Q: The target is a bacterial SET domain-containing protein-lysine N-methyltransferase: MPKPKIFTESDFDVRPSTIKGAGQGLFAKTHIREEDTIGYYTGEVIDENAFHDPERPFSAYVLWVCRTHIIIGEGPKANYTRYINHSDEPNAFLVVSHRWKSARFEALCDIAPGEEIFFNYGEDYWE

The starting nanobody, numbered sequentially along its chain, is: QVQLQESGGGLVQPGGSLRLSCAASGSIRNAQAVGWYRQAPGKQREPVAISLGRGILEYAEPVKGRFTISRDNAQNKVYLQMNSLKPEDTAVYYCWLFKGFGSRPSWGQGTQVTVSS

In silico complex, binder last:
Amino acid sequence: MPKPKIFTESDFDVRPSTIKGAGQGLFAKTHIREEDTIGYYTGEVIDENAFHDPERPFSAYVLWVCRTHIIIGEGPKANYTRYINHSDEPNAFLVVSHRWKSARFEALCDIAPGEEIFFNYGEDYWE
Amino acid sequence: QVQLQESGGGLVQPGGSLRLSCAASGSIRNAQAVGWYRQAPGKQREPVAISLGRGILEYAEPVKGRFTISRDNAQNKVYLQMNSLKPEDTAVYYCWLFKGFGSRPSWGQGTQVTVSS
Repeated sequence: MPKPKIFTESDFDVRPSTIKGAGQGLFAKTHIREEDTIGYYTGEVIDENAFHDPERPFSAYVLWVCRTHIIIGEGPKANYTRYINHSDEPNAFLVVSHRWKSARFEALCDIAPGEEIFFNYGEDYWE
Repeated sequence: QVQLQESGGGLVQPGGSLRLSCAASGSIRNAQAVGWYRQAPGKQREPVAISLGRGILEYAEPVKGRFTISRDNAQNKVYLQMNSLKPEDTAVYYCWLFKGFGSRPSWGQGTQVTVSS
């Protein structure tokens, strides 16, 4: 059985997105095979009460996993996956696990070095 | 911005039932969360029931076993079936939707539910 590939930040470049106006994007530095785990979505974890706190600033990086586990994908606990931008033609997808209180990005297809990584914000998989 | 409109509120006696409906102006199929909040006079708005992906449902403790959230993705509607209503359930009920990345939550205008003799 093939060994799973474990990616780290050094396997990616953060630089201006190929999508005009999208700011920074995430680019592969190595081959990523279809179904490889690109990385886990991380950040500050808050509950629903904190999410609705009127003093809490807006974040575009919110992922609601469950009432006790809402991930804010920015700040010091976030990782390179926060730079994955939206596309209607994605090469990755987000898998959300309510049971394990986690979210990970997986490759939809082979991704070549130099390619930008995209997912569709509205097409999460749940397990 | 998805717009939400609630209906089905009203006056009901203790022990009665009501079904709230929320019509969304856009797709709810891929929203990270949809659900219901309520605000009683003099109190902060509080969660009631939230529907997540894969049919995962989360309820506030005071309503467990009495309220059921459901949704119809084809018609972009969210429902709250409220049974065994108590005076403590009196509140304005708000439909709520969170699309996810890059978005702010959307709120409906609210529908009054009054449980009284």

A: All structures and binding outcomes here are computed predictions, not measurements.

Q: The first candidate is G53F, at a CDR2 glycine that grazes target W126. Does it show enhanced predicted affinity over the starting design?

A: No, greatly diminished. The phenylalanine finds no lasting partner, although binder E58 gains a salt bridge to target R67. The loop may need glycine's small size or flexibility.

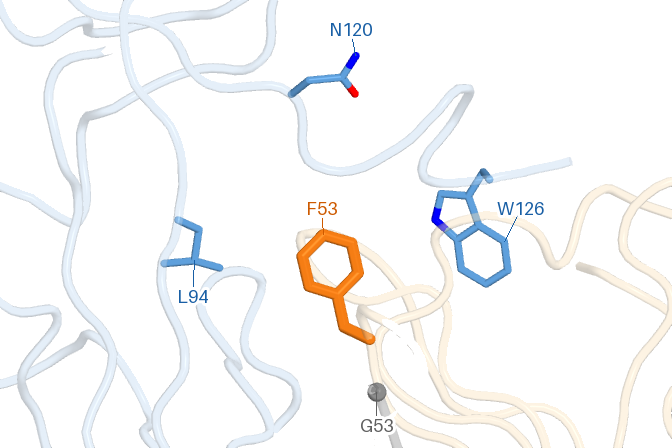
G53F is shown near target L94, N120 and W126, with the old side chain gray, the new one orange and target residues blue. Dashes in these pictures mark polar contacts in a single prediction; the description keeps to bonds found in a majority of the models.

Q: What is the net effect of N30Q, R54N and G100F? Binder N30 hydrogen-bonds to the backbone of target G122, R54 rests against target W126, and G100 brushes target V62.

A: A large net loss in predicted binding. The candidate cannot be placed reliably on the target, so contacts cannot identify the cause.

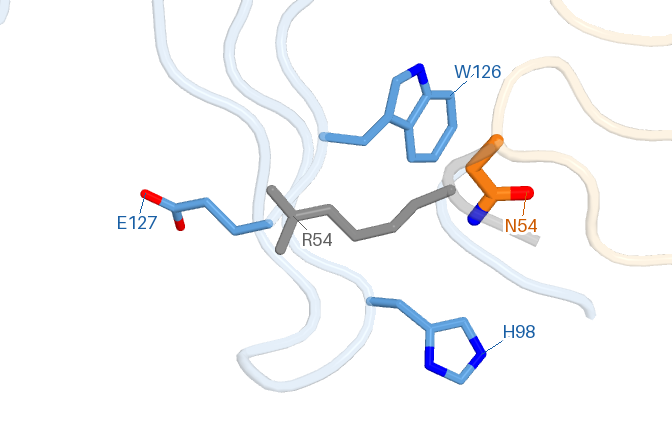
R54N is shown with target H98, W126 and E127.

Q: Does combining N30G, R54E, I56L and F98Y outperform the running best? Binder N30 meets target G122, R54 meets target W126, I56 touches target H98 and W126, and F98 in CDR3 lies against target F51 and V62.

A: It does in the prediction, and becomes the running best. Binder Y98 keeps the old partners, reaches target W64 and hydrogen-bonds to the backbone of target V62. Binder G30 has no steady contact, E54 only skims target W126, L56 retains target H98, and E58 loses target C66. Tyrosine's added hydroxyl may help, but no mutation is isolated.

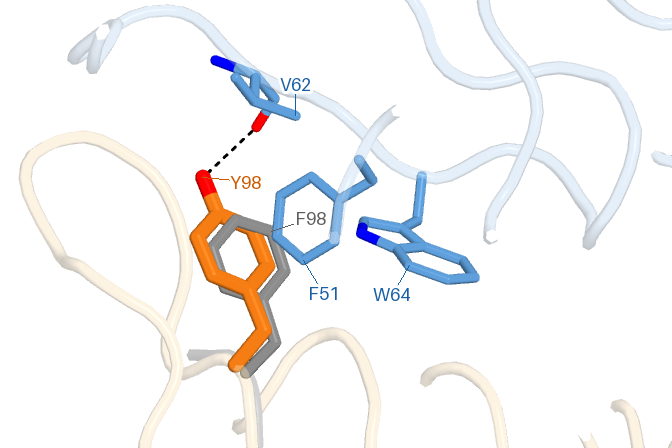
F98Y is shown with target F51, V62 and W64.

Q: Do L56F, E58T, F101E and G102I improve or worsen binding? Binder L56 touches target H98, E58 forms a salt bridge with target R67, and G102 shares a backbone hydrogen bond with target A60. F101, in CDR3, nestles among target Y41, Y61, V62, L63, F119 and Y121.

A: They worsen predicted binding sharply, leaving no dependable pose. Burying a charge in that hydrophobic pocket is a plausible cause, though the other mutations may contribute.

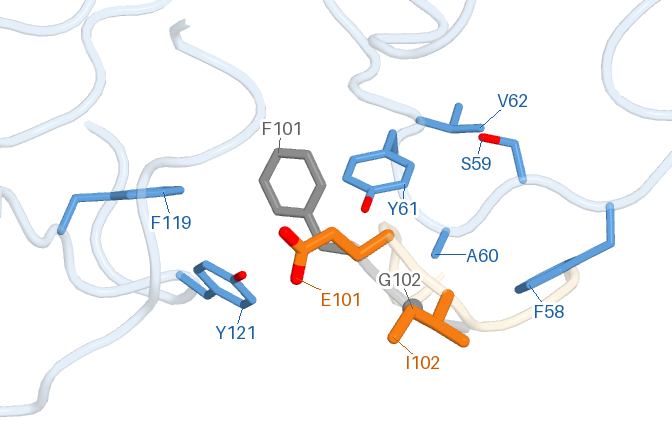
F101E and G102I are laid onto the earlier design's pose, near target A60, Y61, F119 and Y121.

Q: After Y98W alone, does the binder attach better? The tyrosine contacts target F51, V62 and W64, with a hydrogen bond to the V62 backbone.

A: No, it is predicted to attach far less well, and no clear arrangement emerges. Tryptophan lacks the hydroxyl and is probably too bulky for a site that accepts phenylalanine and tyrosine.

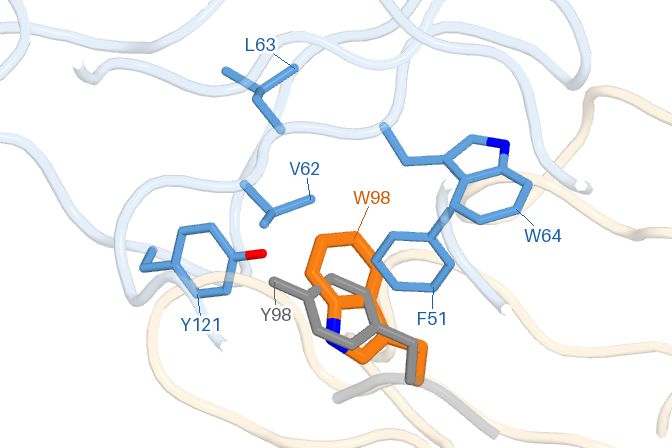
Y98W is shown with target F51, V62 and W64.

Q: Predict the consequence of F101Y, which alters the ring enclosed by target Y41, Y61, F119 and their neighbors.

A: Probably much weaker engagement, with no trustworthy pose. Only a hydroxyl is added, suggesting that the pocket lacks room or a hydrogen-bond partner for it.

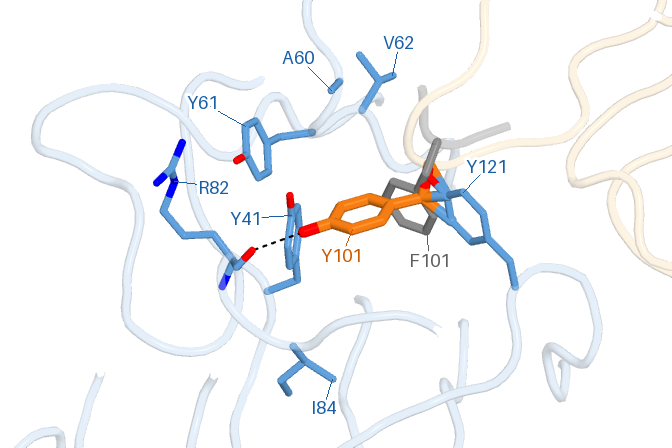
F101Y is shown with target Y41, Y61, I84 and Y121.

Q: Do L52M, L56S, W96L and F101M together enhance affinity? Binder L52 touches target W64 and C66, L56 touches target H98, W96 lies against target H52 and W64, and F101 fills the pocket.

A: No, predicted affinity is greatly diminished, and the binder's placement is uncertain. Losing two aromatic rings may remove too much close packing, but the mutations cannot be judged separately.

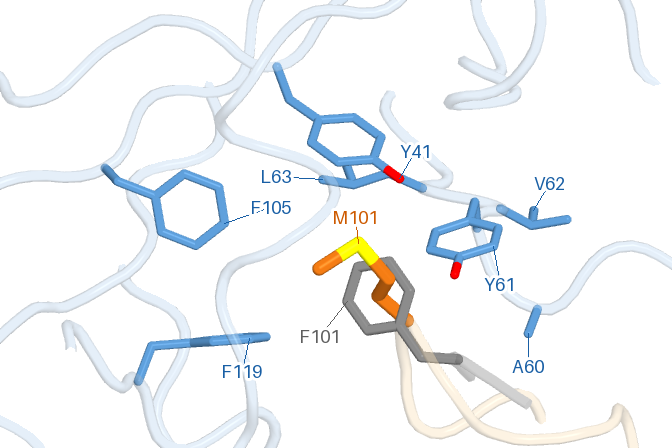
F101M is shown with target Y41, Y61, L63 and F119.

Q: What is the net effect of P105S, at a CDR3 proline that leans on target F51?

A: A net gain in predicted binding, so it joins the running best. The serine only brushes target F51 and H52, so contacts do not explain the gain. Removing proline's constraint may let the loop settle better.

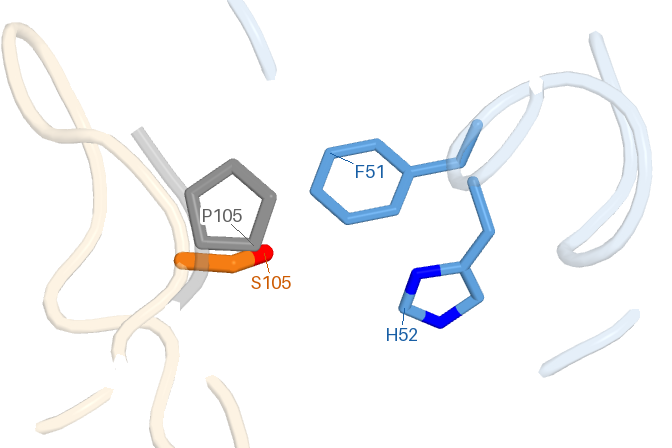
P105S is shown with target F51 and H52.

Q: Binder E54 only skims target W126. Does the E54G candidate outperform the running best?

A: No, predicted performance is on par, and E54 stays. Glycine also skims W126, while the backbone of binder G53 gains a hydrogen bond to target H98. The glutamate side chain seems to contribute little here.

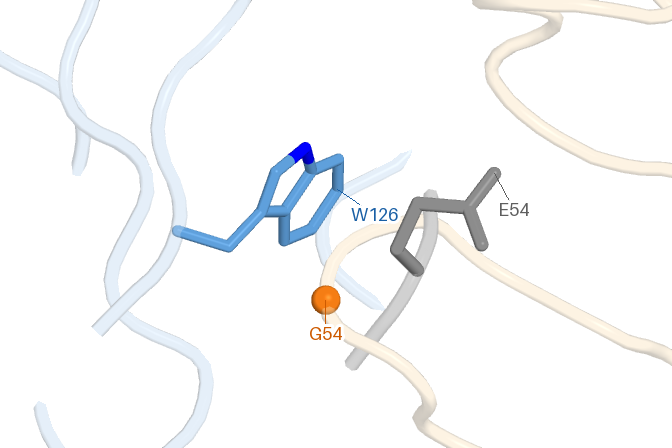
E54G is shown with target W126.

Q: Do G30F, F101Y and R104Y improve or worsen binding? Binder G30 grazes target Y121 and G122, F101 reaches target L94 along with the rest of the pocket, and R104 rests on target F58.

A: They worsen it greatly in the prediction. Binder F30 meets target G122 and Y104 keeps target F58, but Y101 holds only target F119 and Y121. That poorer fit is consistent with the result for F101Y alone.

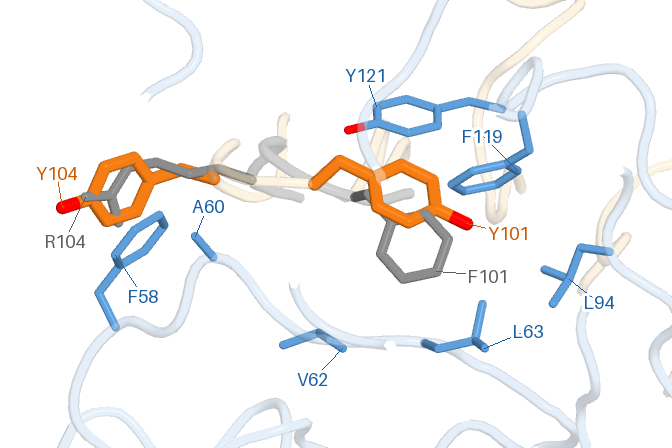
F101Y and R104Y are shown with target F58, F119 and Y121.

Q: After L52Y, F101M and G102F, does the binder attach better? L52 contacts target W64 and C66, F101 occupies the pocket, and G102 bonds to the backbone of target A60.

A: No, it is expected to attach far less well. Binder Y52 and F102 both add contacts, but M101 keeps only target Y41, Y61 and L63. Binder Q32 and E58 also lose hydrogen bonds to the target backbone at V62 and R67. Extra contacts apparently cannot offset these losses.

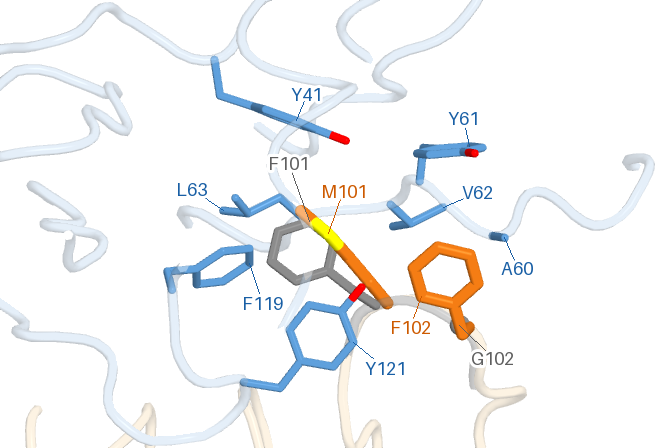
F101M and G102F are shown with target Y41, A60, Y61, L63 and Y121.

Q: Predict the consequence of G55T, F101R and G102P. Binder G55 has no steady partner, while F101 sits in the pocket and G102 pairs with target A60.

A: Probably much weaker engagement, without a reliable pose. Arginine brings charge to a hydrophobic site, and proline has no backbone NH to donate a hydrogen bond; either could hurt.

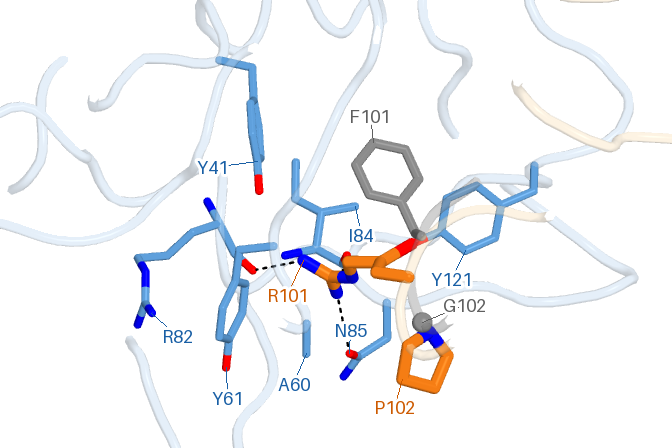
F101R and G102P are shown with target Y41, A60, Y61 and Y121.

Q: Do V34A, L52V and L57T enhance affinity? Of these binder residues, only L52 makes steady contact, with target W64 and C66.

A: Yes, predicted affinity is enhanced, and all three are carried forward. V52 keeps those partners, adds target V65 and W126, and hydrogen-bonds through its backbone to target H98. Binder E54 settles against target W126, and W96 against target F51. The shorter valine may let CDR2 sit closer, though the other two mutations could act indirectly.

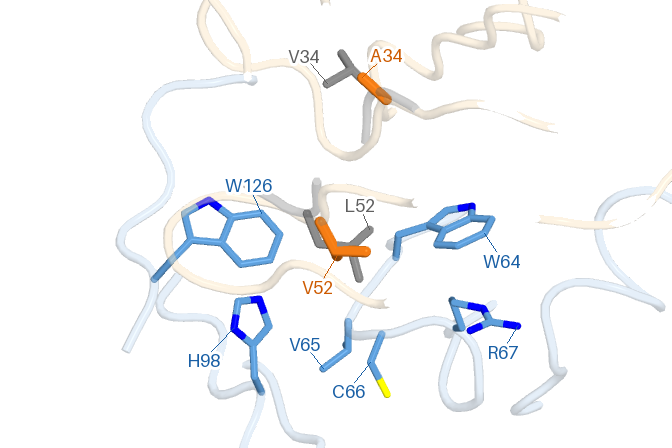
L52V and V34A are shown with target W64, V65, C66, H98 and W126.

Q: What is the net effect of V52I, E54Y, Y98R and S103Y? Binder V52 and E54 hold the contacts just described, Y98 lies against target F51, V62 and W64, and S103 grazes target F58.

A: A large predicted loss, with no convincing placement. Arginine may suit the hydrophobic surroundings of binder position 98 poorly, but its effect is not isolated.

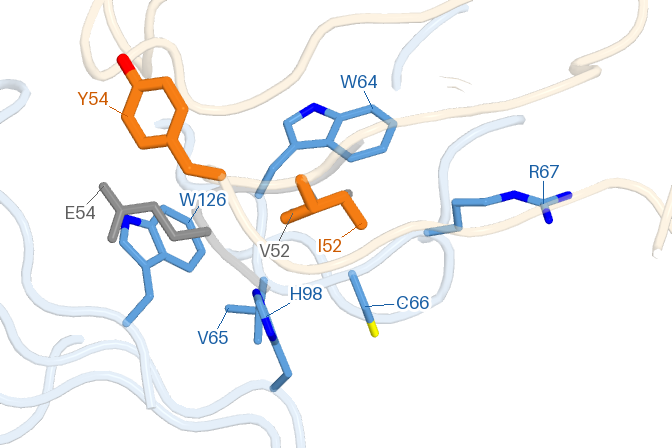
V52I and E54Y are laid onto the earlier design's pose, near target W64, C66, H98 and W126.

Q: Does the candidate with I50K, F101V and R104I outperform the running best? Binder I50 touches target R67, F101 fills the pocket, and R104 touches target F58.

A: No, it is predicted to underperform by a wide margin, and its pose is unresolved. Valine may underfill the pocket, and lysine could repel target R67.

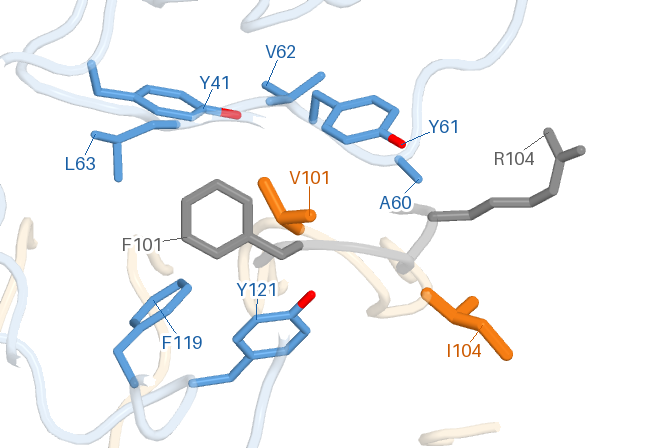
F101V and R104I are laid onto the earlier design's pose, near target Y41, Y61, F119 and Y121.

Q: Does F101G improve or worsen binding? The ring contacts target Y41, Y61, V62, L63, L94, F119 and Y121.

A: It worsens predicted binding severely. Glycine merely brushes target A60. Although binder E58 gains target C66, Q32 loses target L63, and V52 loses target V65 and H98. This suggests that the ring anchors the wider interface.

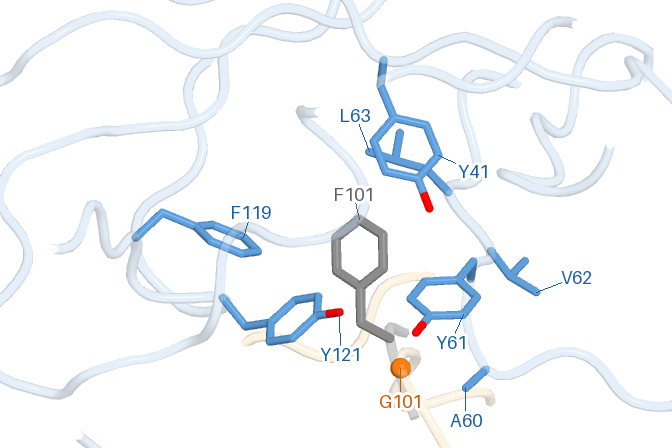
F101G is shown with target Y41, A60, Y61, L63, F119 and Y121.

Q: Which design is best overall?

A: The one carrying N30G, V34A, L52V, R54E, I56L, L57T, F98Y and P105S. It is predicted to bind far better than the start, with a confidently modelled interface: QVQLQESGGGLVQPGGSLRLSCAASGSIRGAQAAGWYRQAPGKQREPVAISVGEGLTEYAEPVKGRFTISRDNAQNKVYLQMNSLKPEDTAVYYCWLYKGFGSRSSWGQGTQVTVSS

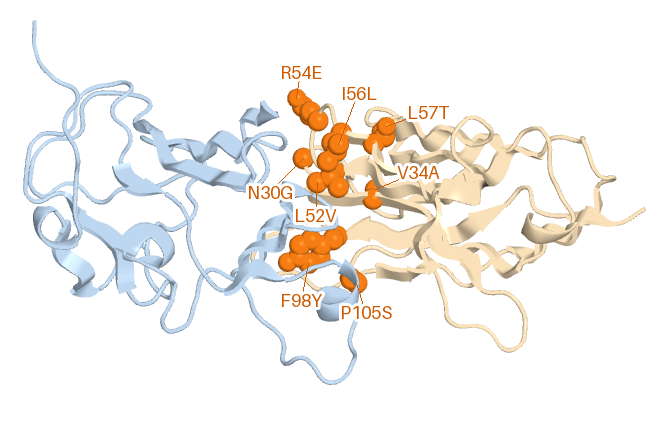
The final complex is shown with the target pale blue, the binder pale orange and side chains that differ from the start as orange spheres.

Q: What does this target want from a binder?

A: Above all, the predictions favor phenylalanine at binder position 101, filling the target's hydrophobic pocket, with G102 alongside bonding to the backbone of target A60. The favored design also sets aromatic W96 and Y98 against target F51 and W64, and compact V52 against target W64, V65, C66 and W126. Polar Q32 and E58 bond to the target backbone, while framework Y37 bonds to target E48 and H52. Serine is favored over proline at binder position 105, the only gain traced to a single mutation.

The predictions argue against removing or hydroxylating the binder's F101 ring, enlarging Y98 to tryptophan, or replacing G53 with phenylalanine. Charged or aliphatic residues at 101 and replacements for G102 also look unfavorable, although these appear only alongside other mutations.